# Designing a minibinder for a peptidyl-prolyl cis-trans isomerase

Target, peptidyl-prolyl cis-trans isomerase: MAKKGYIQMENGEKIEFDLFPAEAPNTVANFEKLANEGFYNGVTFHRVIPGFVSQGGDPTGTGAGGPGYSIDCETEGNPHKHEEGSLSMAHAGKNTGGSQFFIVHEPQPHLNGVHTVFGKVTSNVAAAKAMKNGDKMEKVEVFEA

Starting minibinder: MRTVRLENISFPGYGWEYYRLFVGDDRFVIAFEGDTVKAYVGDDELDASADDDRVTFTFDGRTFSFPKDDLNMPPDEEIDITVDN

The two are predicted to dock like this:
């Protein structure tokens, strides 16, 4: 069964995505858990760099926060590239990702094999690219389609 | 010689440091890990190298270089630098 979901922004925009549980099973499971528990509710995209990424998912909004644990990178055997709309895990080094993720604005091949690509936006990538620092997620939901 | 904008877009942490370099309408990414340098424009990897003093890359038949010390800036900051080409 395919895993799908959406990010509902407080500004009214809705961004839909597919996830890649076959290639990044632990990353997808972690994201699904955090999303459906409401972990991302009211959490910002704290670092948005036009033409690069929209990064968020830190409940403190500072870039230093996370869920209190780390997950391993799932880059080996993962064929997905950092392309427009890719969902990928932020980290501060290999195997240090937690809750922070980013949405890719344009191809970033230098990130391939470094960050785990775990999904891709399927609707409204323009809203992801138009974000400003501090824009808030109202709700993130992941479900089987 | 031309003055261009260099922006540090690194993710904090162990590993690669990333910079965007704006030359006219072109946006280059310069990536460093230790002594290894890579350069990109869009999806295309470019020929790039660095020595103790300078970073060099080639695009569209032209060679660009700038002082390696220009990369000594904090993440999320930008500076104007001089590029030889």
């Amino acid at each position: 069964m395919a895993k799908k979901g959406y990010i509902q922004m407080e500004n009214g925009e809705k961004i839909e995505f597919d996830l890649f549980p076959a290639e990044a099973p632990n990353t997808v499971a972690n994201f699904e858990k955090l999303a459906n528990e409401g972990f991302y509710n009211g959490v910002t995209f704290h670092r948005v760099i036009p033409g690069f990424v929209s990064q968020g998912g830190d409940p403190t909004g500072t870039g230093a926060g996370g869920p209190g644990y780390s997950i391993d990178c799932e880059t080996e055997g993962n064929p997905h590239k950092h392309e427009e709309g890719s969902l990928s895990m932020a980290h501060a080094g290999k195997n240090t990702g937690g809750s922070q993720f980013f949405i890719v604005h344009e191809p970033q091949p230098h990130l391939n094999g470094v960050h785990t690509v775990f999904g891709k936006v399927t609707s409204n990538v323009a809203a992801a690219k138009a974000m400003k620092n501090g824009d808030k997620m109202e709700k993130v939901e992941v479900f089987e389609a | 010689m031309r003055t261009v904008r260099l922006e540090n877009i690194s993710f904090p942490g162990y590993g690669w440091e990333y910079y965007r370099l704006f030359v006219g309408d072109d946006r280059f990414v310069i990536a460093f890990e230790g002594d290894t340098v890579k350069a990109y424009v869009g999806d295309d990897e470019l020929d790039a190298s660095a020595d103790d003093d300078r970073v060099t890359f080639t695009f569209d038949g032209r060679t660009f270089s700038f002082p390696k010390d220009d990369l000594n800036m904090p993440p999320d900051e930008e500076i104007d630098i001089t590029v030889d080409n």

Every structure and binding outcome described here is a computed prediction, and none has been measured.

## The edge near the target's P50 and G51

Round 1 changes the binder's W to F at position 16 and R to Q at position 20. The calculation strongly favors the pair, and this design becomes the template, the one that new mutations are made on and compared with.

In the binder's loop, W16 only grazes the target's V114, and F16 makes no lasting contact. On the second strand, Q20 keeps the hydrogen bond that R20 makes to the backbone of the target's P50, using a shorter, neutral side chain. Elsewhere, the binder's Y14 settles against the target's H115 and hydrogen-bonds to it. The binder's R27 trades a salt bridge with E106 for a hydrogen bond to the G51 backbone, while its F11 loses touch with Q55. The gain may come from this resettling, though neither mutation can be credited alone.

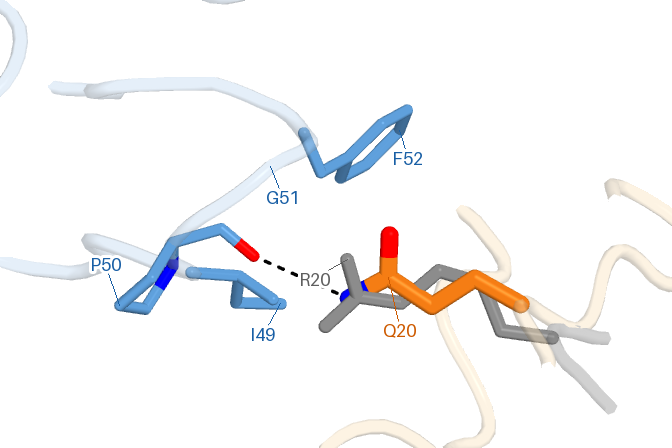
R to Q at binder position 20 beside the target's I49, P50, G51 and F52, with the old side chain in gray, the new one in orange and target residues in blue. Each close-up shows one of several predicted models, with close polar atoms joined by dashes; the text goes by what most predictions agree on, which may be fewer bonds.

Round 2 makes Q to R at position 20 and R to T at position 27. The result is disfavored by the calculation, so the template stays.

Either residue at position 20 bonds to the target's P50 backbone. The clearer difference is on the binder's third strand, where R27 lies against the target's G51 and hydrogen-bonds to its backbone and to Q108. Threonine is probably too short to span that gap, and holds none of these contacts. New contacts from the binder's F11 to Q55 and F16 to V114 do not compensate.

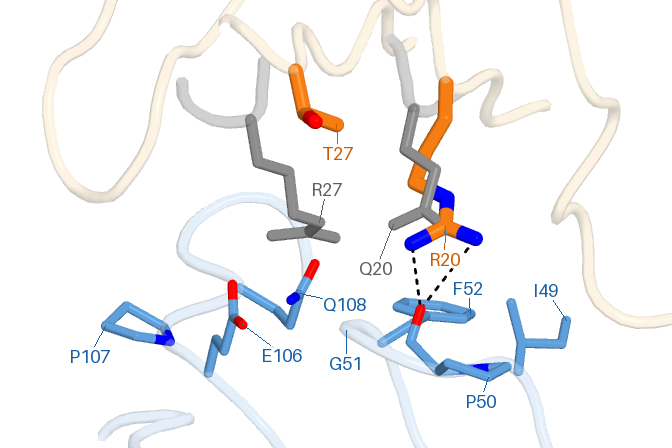
Q to R at position 20 and R to T at position 27, with the target's P50, G51, E106 and Q108.

## The patches around the target's F52 and H110

In round 3, I becomes V at position 9 and P becomes T at position 12. The calculation disfavors this heavily and can no longer place the binder reliably.

The template's I9 rests on the target's I49 and F52, and its backbone hydrogen-bonds to R47. P12, in the same binder loop, just brushes the target's H91 and A92. Valine offers less hydrophobic surface, and losing proline may loosen the loop. Either could contribute.

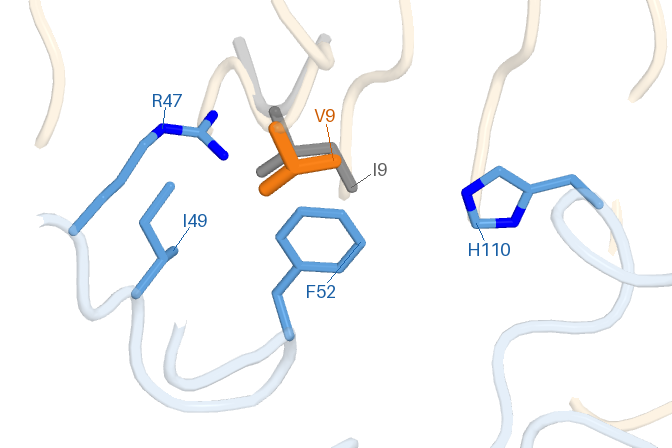
I to V at position 9, with the target's R47, I49, F52 and H110.

Round 4 pairs E to Q at position 7 with V to H at position 29. This too is strongly disfavored, with no dependable binding mode.

The binder's E7, on the first strand, hardly reaches the target's I49, whereas V29, on the third, sits against H110. A larger, polar histidine may fit poorly where a compact valine meets that ring, but the charge lost at position 7 could also matter.

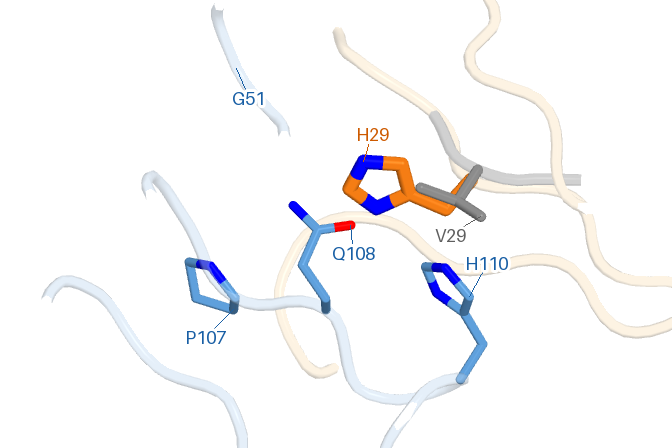
V to H at position 29, with the target's G51, P107, Q108 and H110.

## The binder's loop and its flanking strands

Round 5 brings P to V at position 12 and Y to P at position 14. The calculation disfavors the combination.

V12 skims the target's H91 and A92 much as proline does. Y14, however, spreads across the target's H91, A92, G93, V114 and H115 and hydrogen-bonds to H115, while P14 keeps only a faint contact with A92. The binder's F16 picks up H91, G93 and V114, so some of the surface is covered again. The missing bond to H115 is a plausible cost, since proline has no polar side chain to supply it.

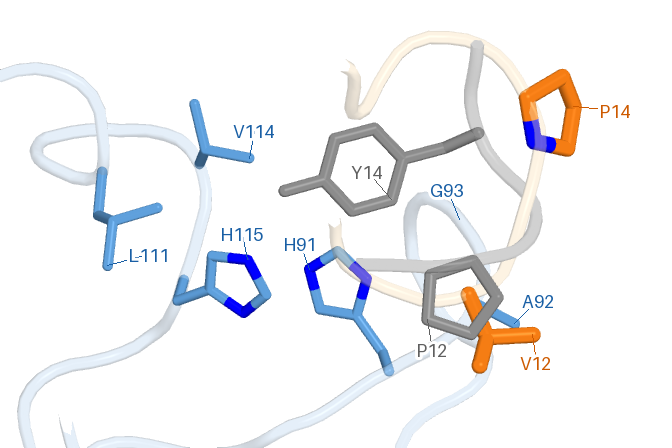
Y to P at position 14 and P to V at position 12, with the target's H91, A92, G93, V114 and H115.

Round 6 combines I to T at position 9, S to Q at position 10, R to F at position 27 and D to N at position 43. The set is sharply disfavored, and its placement is uncertain.

Threonine brings a hydroxyl to the target's greasy I49 and F52, and phenylalanine cannot make arginine's hydrogen bonds to G51 and Q108. In the template, the binder's S10 bonds through its backbone to the target's R47, and D43 leans on P107. With all these positions disturbed together, the cause cannot be singled out.

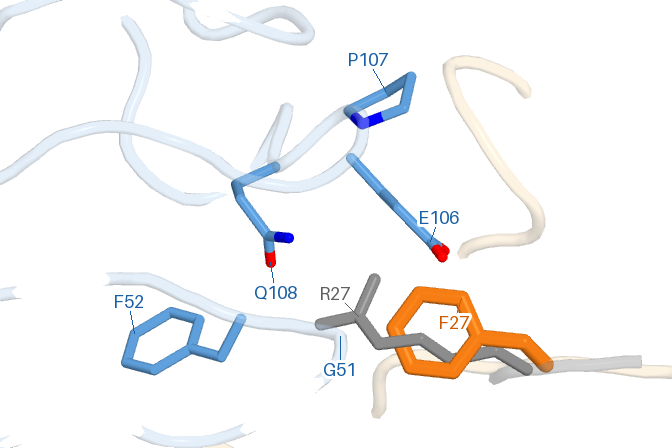
R to F at position 27, laid onto the template's pose, with the target's G51, E106 and Q108.

The mutations in round 7 are I to Q at position 9, Y to N at position 14 and F to I at position 22. They are disfavored by a wide margin, leaving no trustworthy model of the complex.

A polar glutamine seems a poor substitute for I9 against the target's I49 and F52. Asparagine gives up the Y14 ring, though it could in principle still hydrogen-bond, and the binder's F22 has only a glancing contact with the target's P50 to lose. This round says little about position 14 alone.

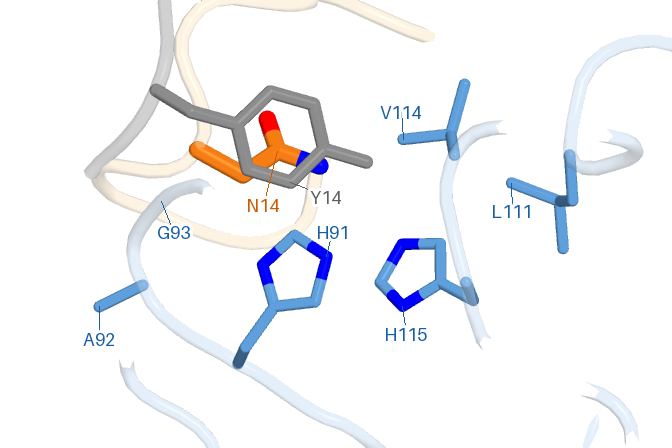
Y to N at position 14, with the target's H91, A92, G93, V114 and H115.

## The pocket lined by the target's F52, F102 and L111

Round 8 tries F to W at position 11 with R to T at position 27. The calculation strongly disfavors it.

The binder's F11 nestles among the target's F52, F102, L111 and H115. Tryptophan still meets F52, F102 and L111 and adds a hydrogen bond to Q55, but loses H115. T27 again drops the arginine's contacts, and the binder's Q20 loses its bond to P50. The bigger ring may shift the binder out of position, although the change at 27 clouds that reading.

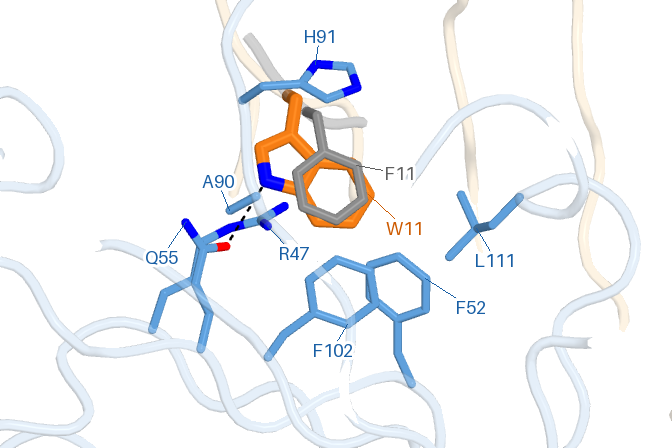
F to W at position 11, with the target's F52, Q55, F102 and L111.

Round 9 changes E to Q at position 7, F to H at position 11 and E to M at position 33. These are heavily disfavored, and the model settles on no reliable arrangement.

The binder's E7 and E33 only skirt the target's I49 and H110, respectively, which makes position 11 the likeliest cause. Histidine is smaller and more polar than phenylalanine, an awkward match for a largely hydrophobic pocket. The position 7 mutation also appears in round 4, however, so it cannot be cleared.

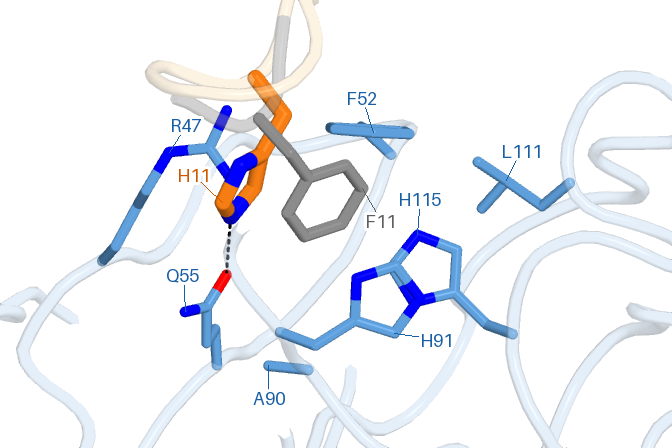
F to H at position 11, with the target's F52, Q55, L111 and H115.

## The target's P107 to H110 stretch

Round 10 makes S to H at position 10, V to Q at position 29, Y to L at position 40 and D to F at position 43. The calculation comes out strongly against this variant and cannot position it with confidence.

In the template, V29 meets the target's H110, Y40 on the fourth strand covers P109 and H110, and D43 touches P107. Flat aromatic rings sit well against proline and histidine, so leucine may be a weak replacement for Y40. The other mutations alter that same face and the residue whose backbone holds the target's R47, so the cost may be shared.

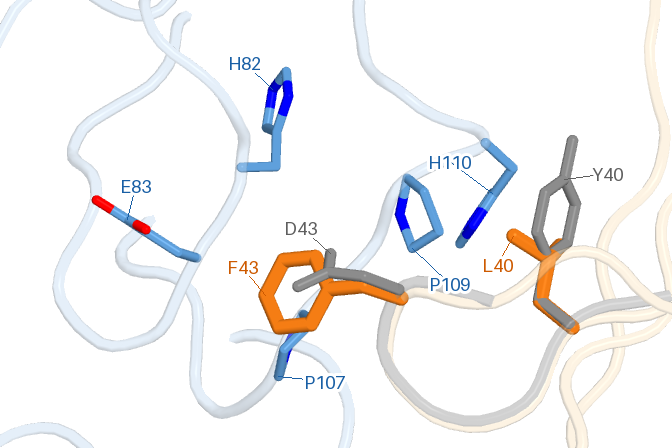
D to F at position 43 and Y to L at position 40, laid onto the template's pose, with the target's P107, P109 and H110.

## Around the target's H115 and R47

Round 11 introduces Y to D at position 14, E to S at position 17 and P to K at position 75. This set is favored by the calculation and becomes the template.

D14 gives up tyrosine's contacts with the target's H91, A92 and G93 but keeps V114, H115 and the hydrogen bond to H115. The binder's P12 gains a backbone-to-backbone hydrogen bond with G93, perhaps because the smaller residue lets the loop approach. Together with round 5, this suggests that the bond to H115 matters more than the ring. Position 17 stays clear of the target. K75 puts a positive charge near the target's R47, normally a liability, so its contacts do not explain the gain.

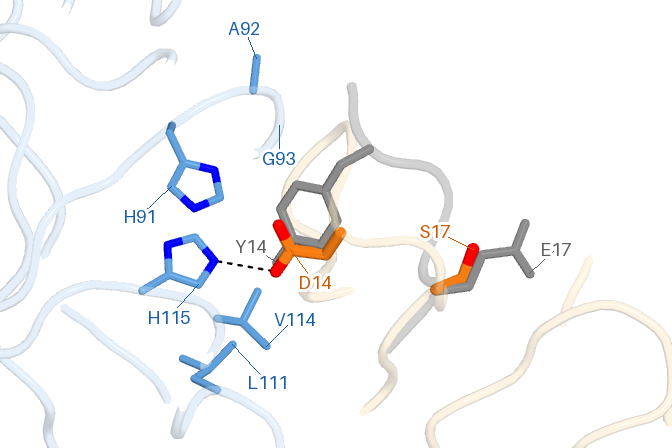
Y to D at position 14 and E to S at position 17, with the target's G93, V114 and H115.

Round 12 changes E to K at position 7, N to Y at position 8, I to Y at position 9 and G to A at position 42. It is strongly disfavored, with no clear binding mode.

Of these binder residues, only I9 has firm contacts, with the target's I49 and F52. E7 lightly touches I49, N8 does the same with R47, and G42 with P107 and P109. Adjacent tyrosines may crowd the loop, though the charge reversal and the lost glycine are also candidates.

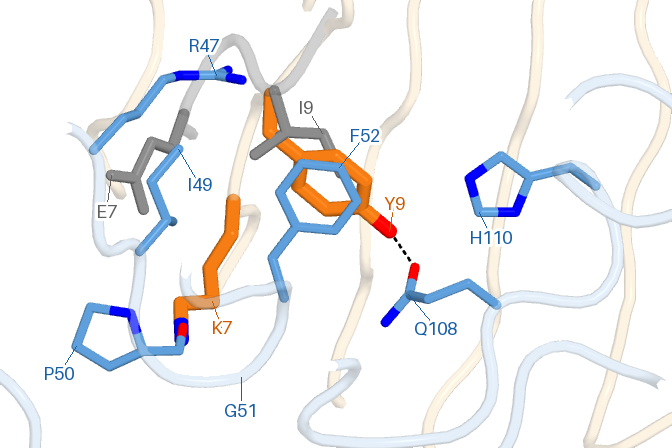
I to Y at position 9 and E to K at position 7, with the target's R47, I49 and F52.

Round 13 takes I to Y at position 9 with Q to R at position 20. The calculation disfavors the pair just as broadly as a large loss, although the complex can be modelled.

Y9 touches the target's F52 and makes a backbone hydrogen bond to R47, but leaves I49. R20 keeps the bond to P50. The binder's R27 gains a salt bridge with E106 while losing its close fit against G51 and its bond to Q108, and D76 stops resting against R47. The starting design also has both R20 and that salt bridge, hinting that arginine at 20 can nudge its neighbor into a less useful position.

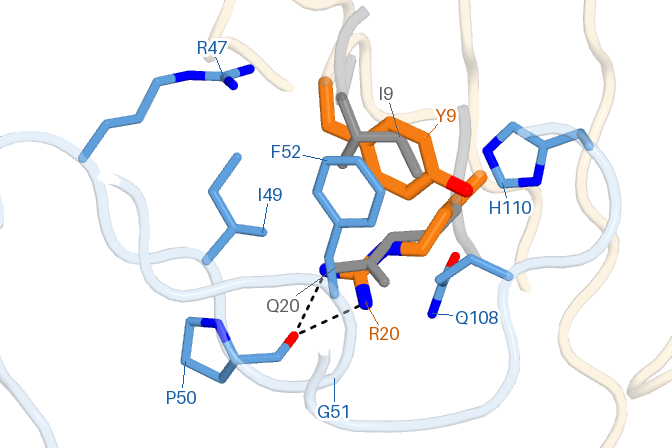
I to Y at position 9 and Q to R at position 20, with the target's I49, P50, G51, F52 and Q108.

## Binder positions away from the contact surface

Round 14 makes F to I at position 32, T to D at position 36, M to I at position 73 and I to T at position 79. The calculation favors the group, which is carried forward as the template.

None of these strand and loop positions holds a contact with the target, before or after. An effect on the binder's own fold is possible, but the contacts offer no explanation.

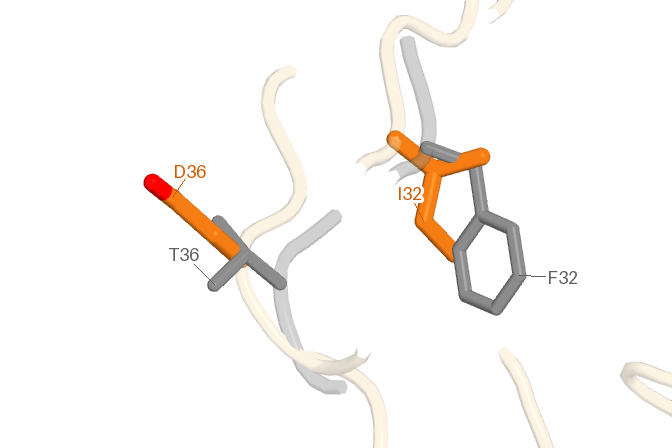
F to I at position 32 and T to D at position 36, with no target residue near enough to draw.

In round 15, P becomes A at position 74 and E becomes V at position 78. The calculation is essentially indifferent, and the template is kept.

Both positions flank the binder's D76, which forms a salt bridge with the target's R47, but neither engages the target in either form. That is consistent with the lack of change.

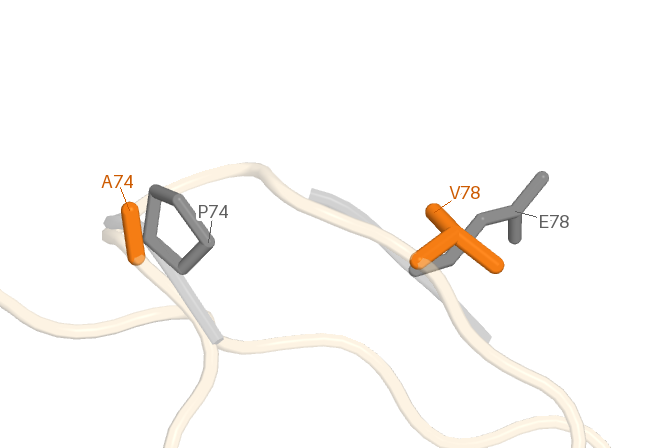
P to A at position 74 and E to V at position 78, with no target residue near enough to draw.

## The target's R47, G51 and P107

Round 16 combines S to F at position 10, R to Q at position 27, D to N at position 43 and K to R at position 75. The variant is heavily disfavored and cannot be placed with any certainty.

Glutamine can hydrogen-bond but may lack the reach with which the binder's R27 links the target's G51 and Q108. Phenylalanine adds bulk where S10's backbone meets R47, N43 removes a charge beside P107, and R75 retains the positive charge that sits near R47 in the template. Their effects cannot be separated.

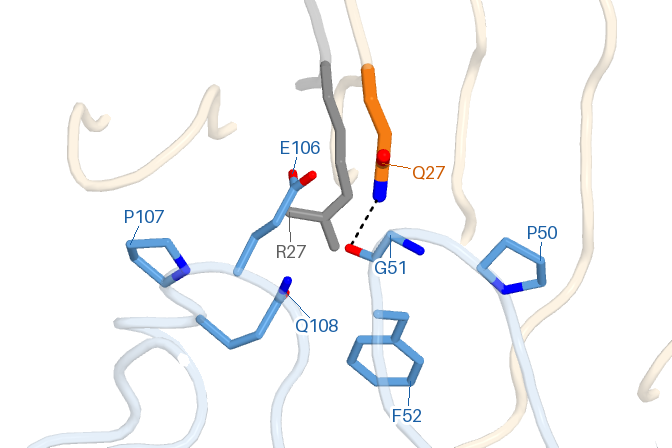
R to Q at position 27, with the target's G51, E106 and Q108.

## What this target wants from a binder

The best design is the round 14 template, which carries the mutations from rounds 1, 11 and 14. The calculation strongly favors it over the start and models its interface with confidence.

Its sequence is: MRTVRLENISFPGDGFSYYQLFVGDDRFVIAIEGDDVKAYVGDDELDASADDDRVTFTFDGRTFSFPKDDLNIPKDEETDITVDN

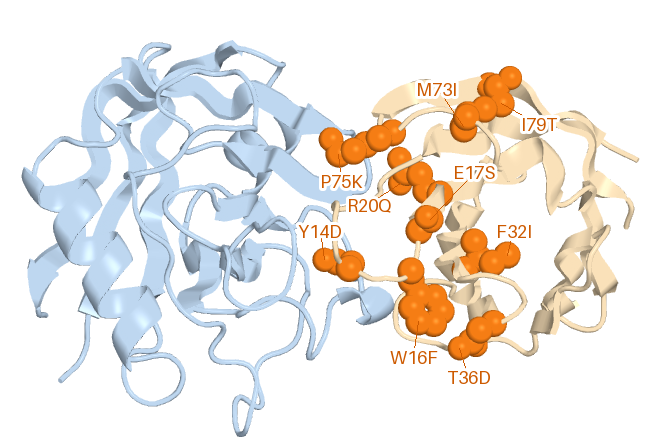
The final complex, with the target in pale blue, the binder in pale orange and side chains that differ from the start as orange spheres.

The predictions favor a binder loop with a branched hydrophobic I9 on the target's I49 and F52, and F11 in the pocket of F52, F102, L111 and H115. Around them, the backbones of the binder's S10 and P12 hydrogen-bond to the target's R47 and G93, and a small, polar D14 bonds to H115.

Beyond that loop, they favor a neutral Q20 bonding to the target's P50 and a long R27 reaching G51 and Q108. The binder's Y18, V29 and Y40 supply rings and hydrophobic surface around the target's H110, with D43 against P107 and an acidic D76 paired with R47. Y18 and D76 are never mutated, so their roles rest on modelled contacts alone.

Every variant that replaces the binder's I9, S10, F11, R27 or V29 is disfavored, as are those with proline at 14 or a return to arginine at 20. These mutations always come with others, so each warning is an inference. The predictions advise most consistently against changing the size or polarity of positions 9 and 11, and against giving up the arginine at 27.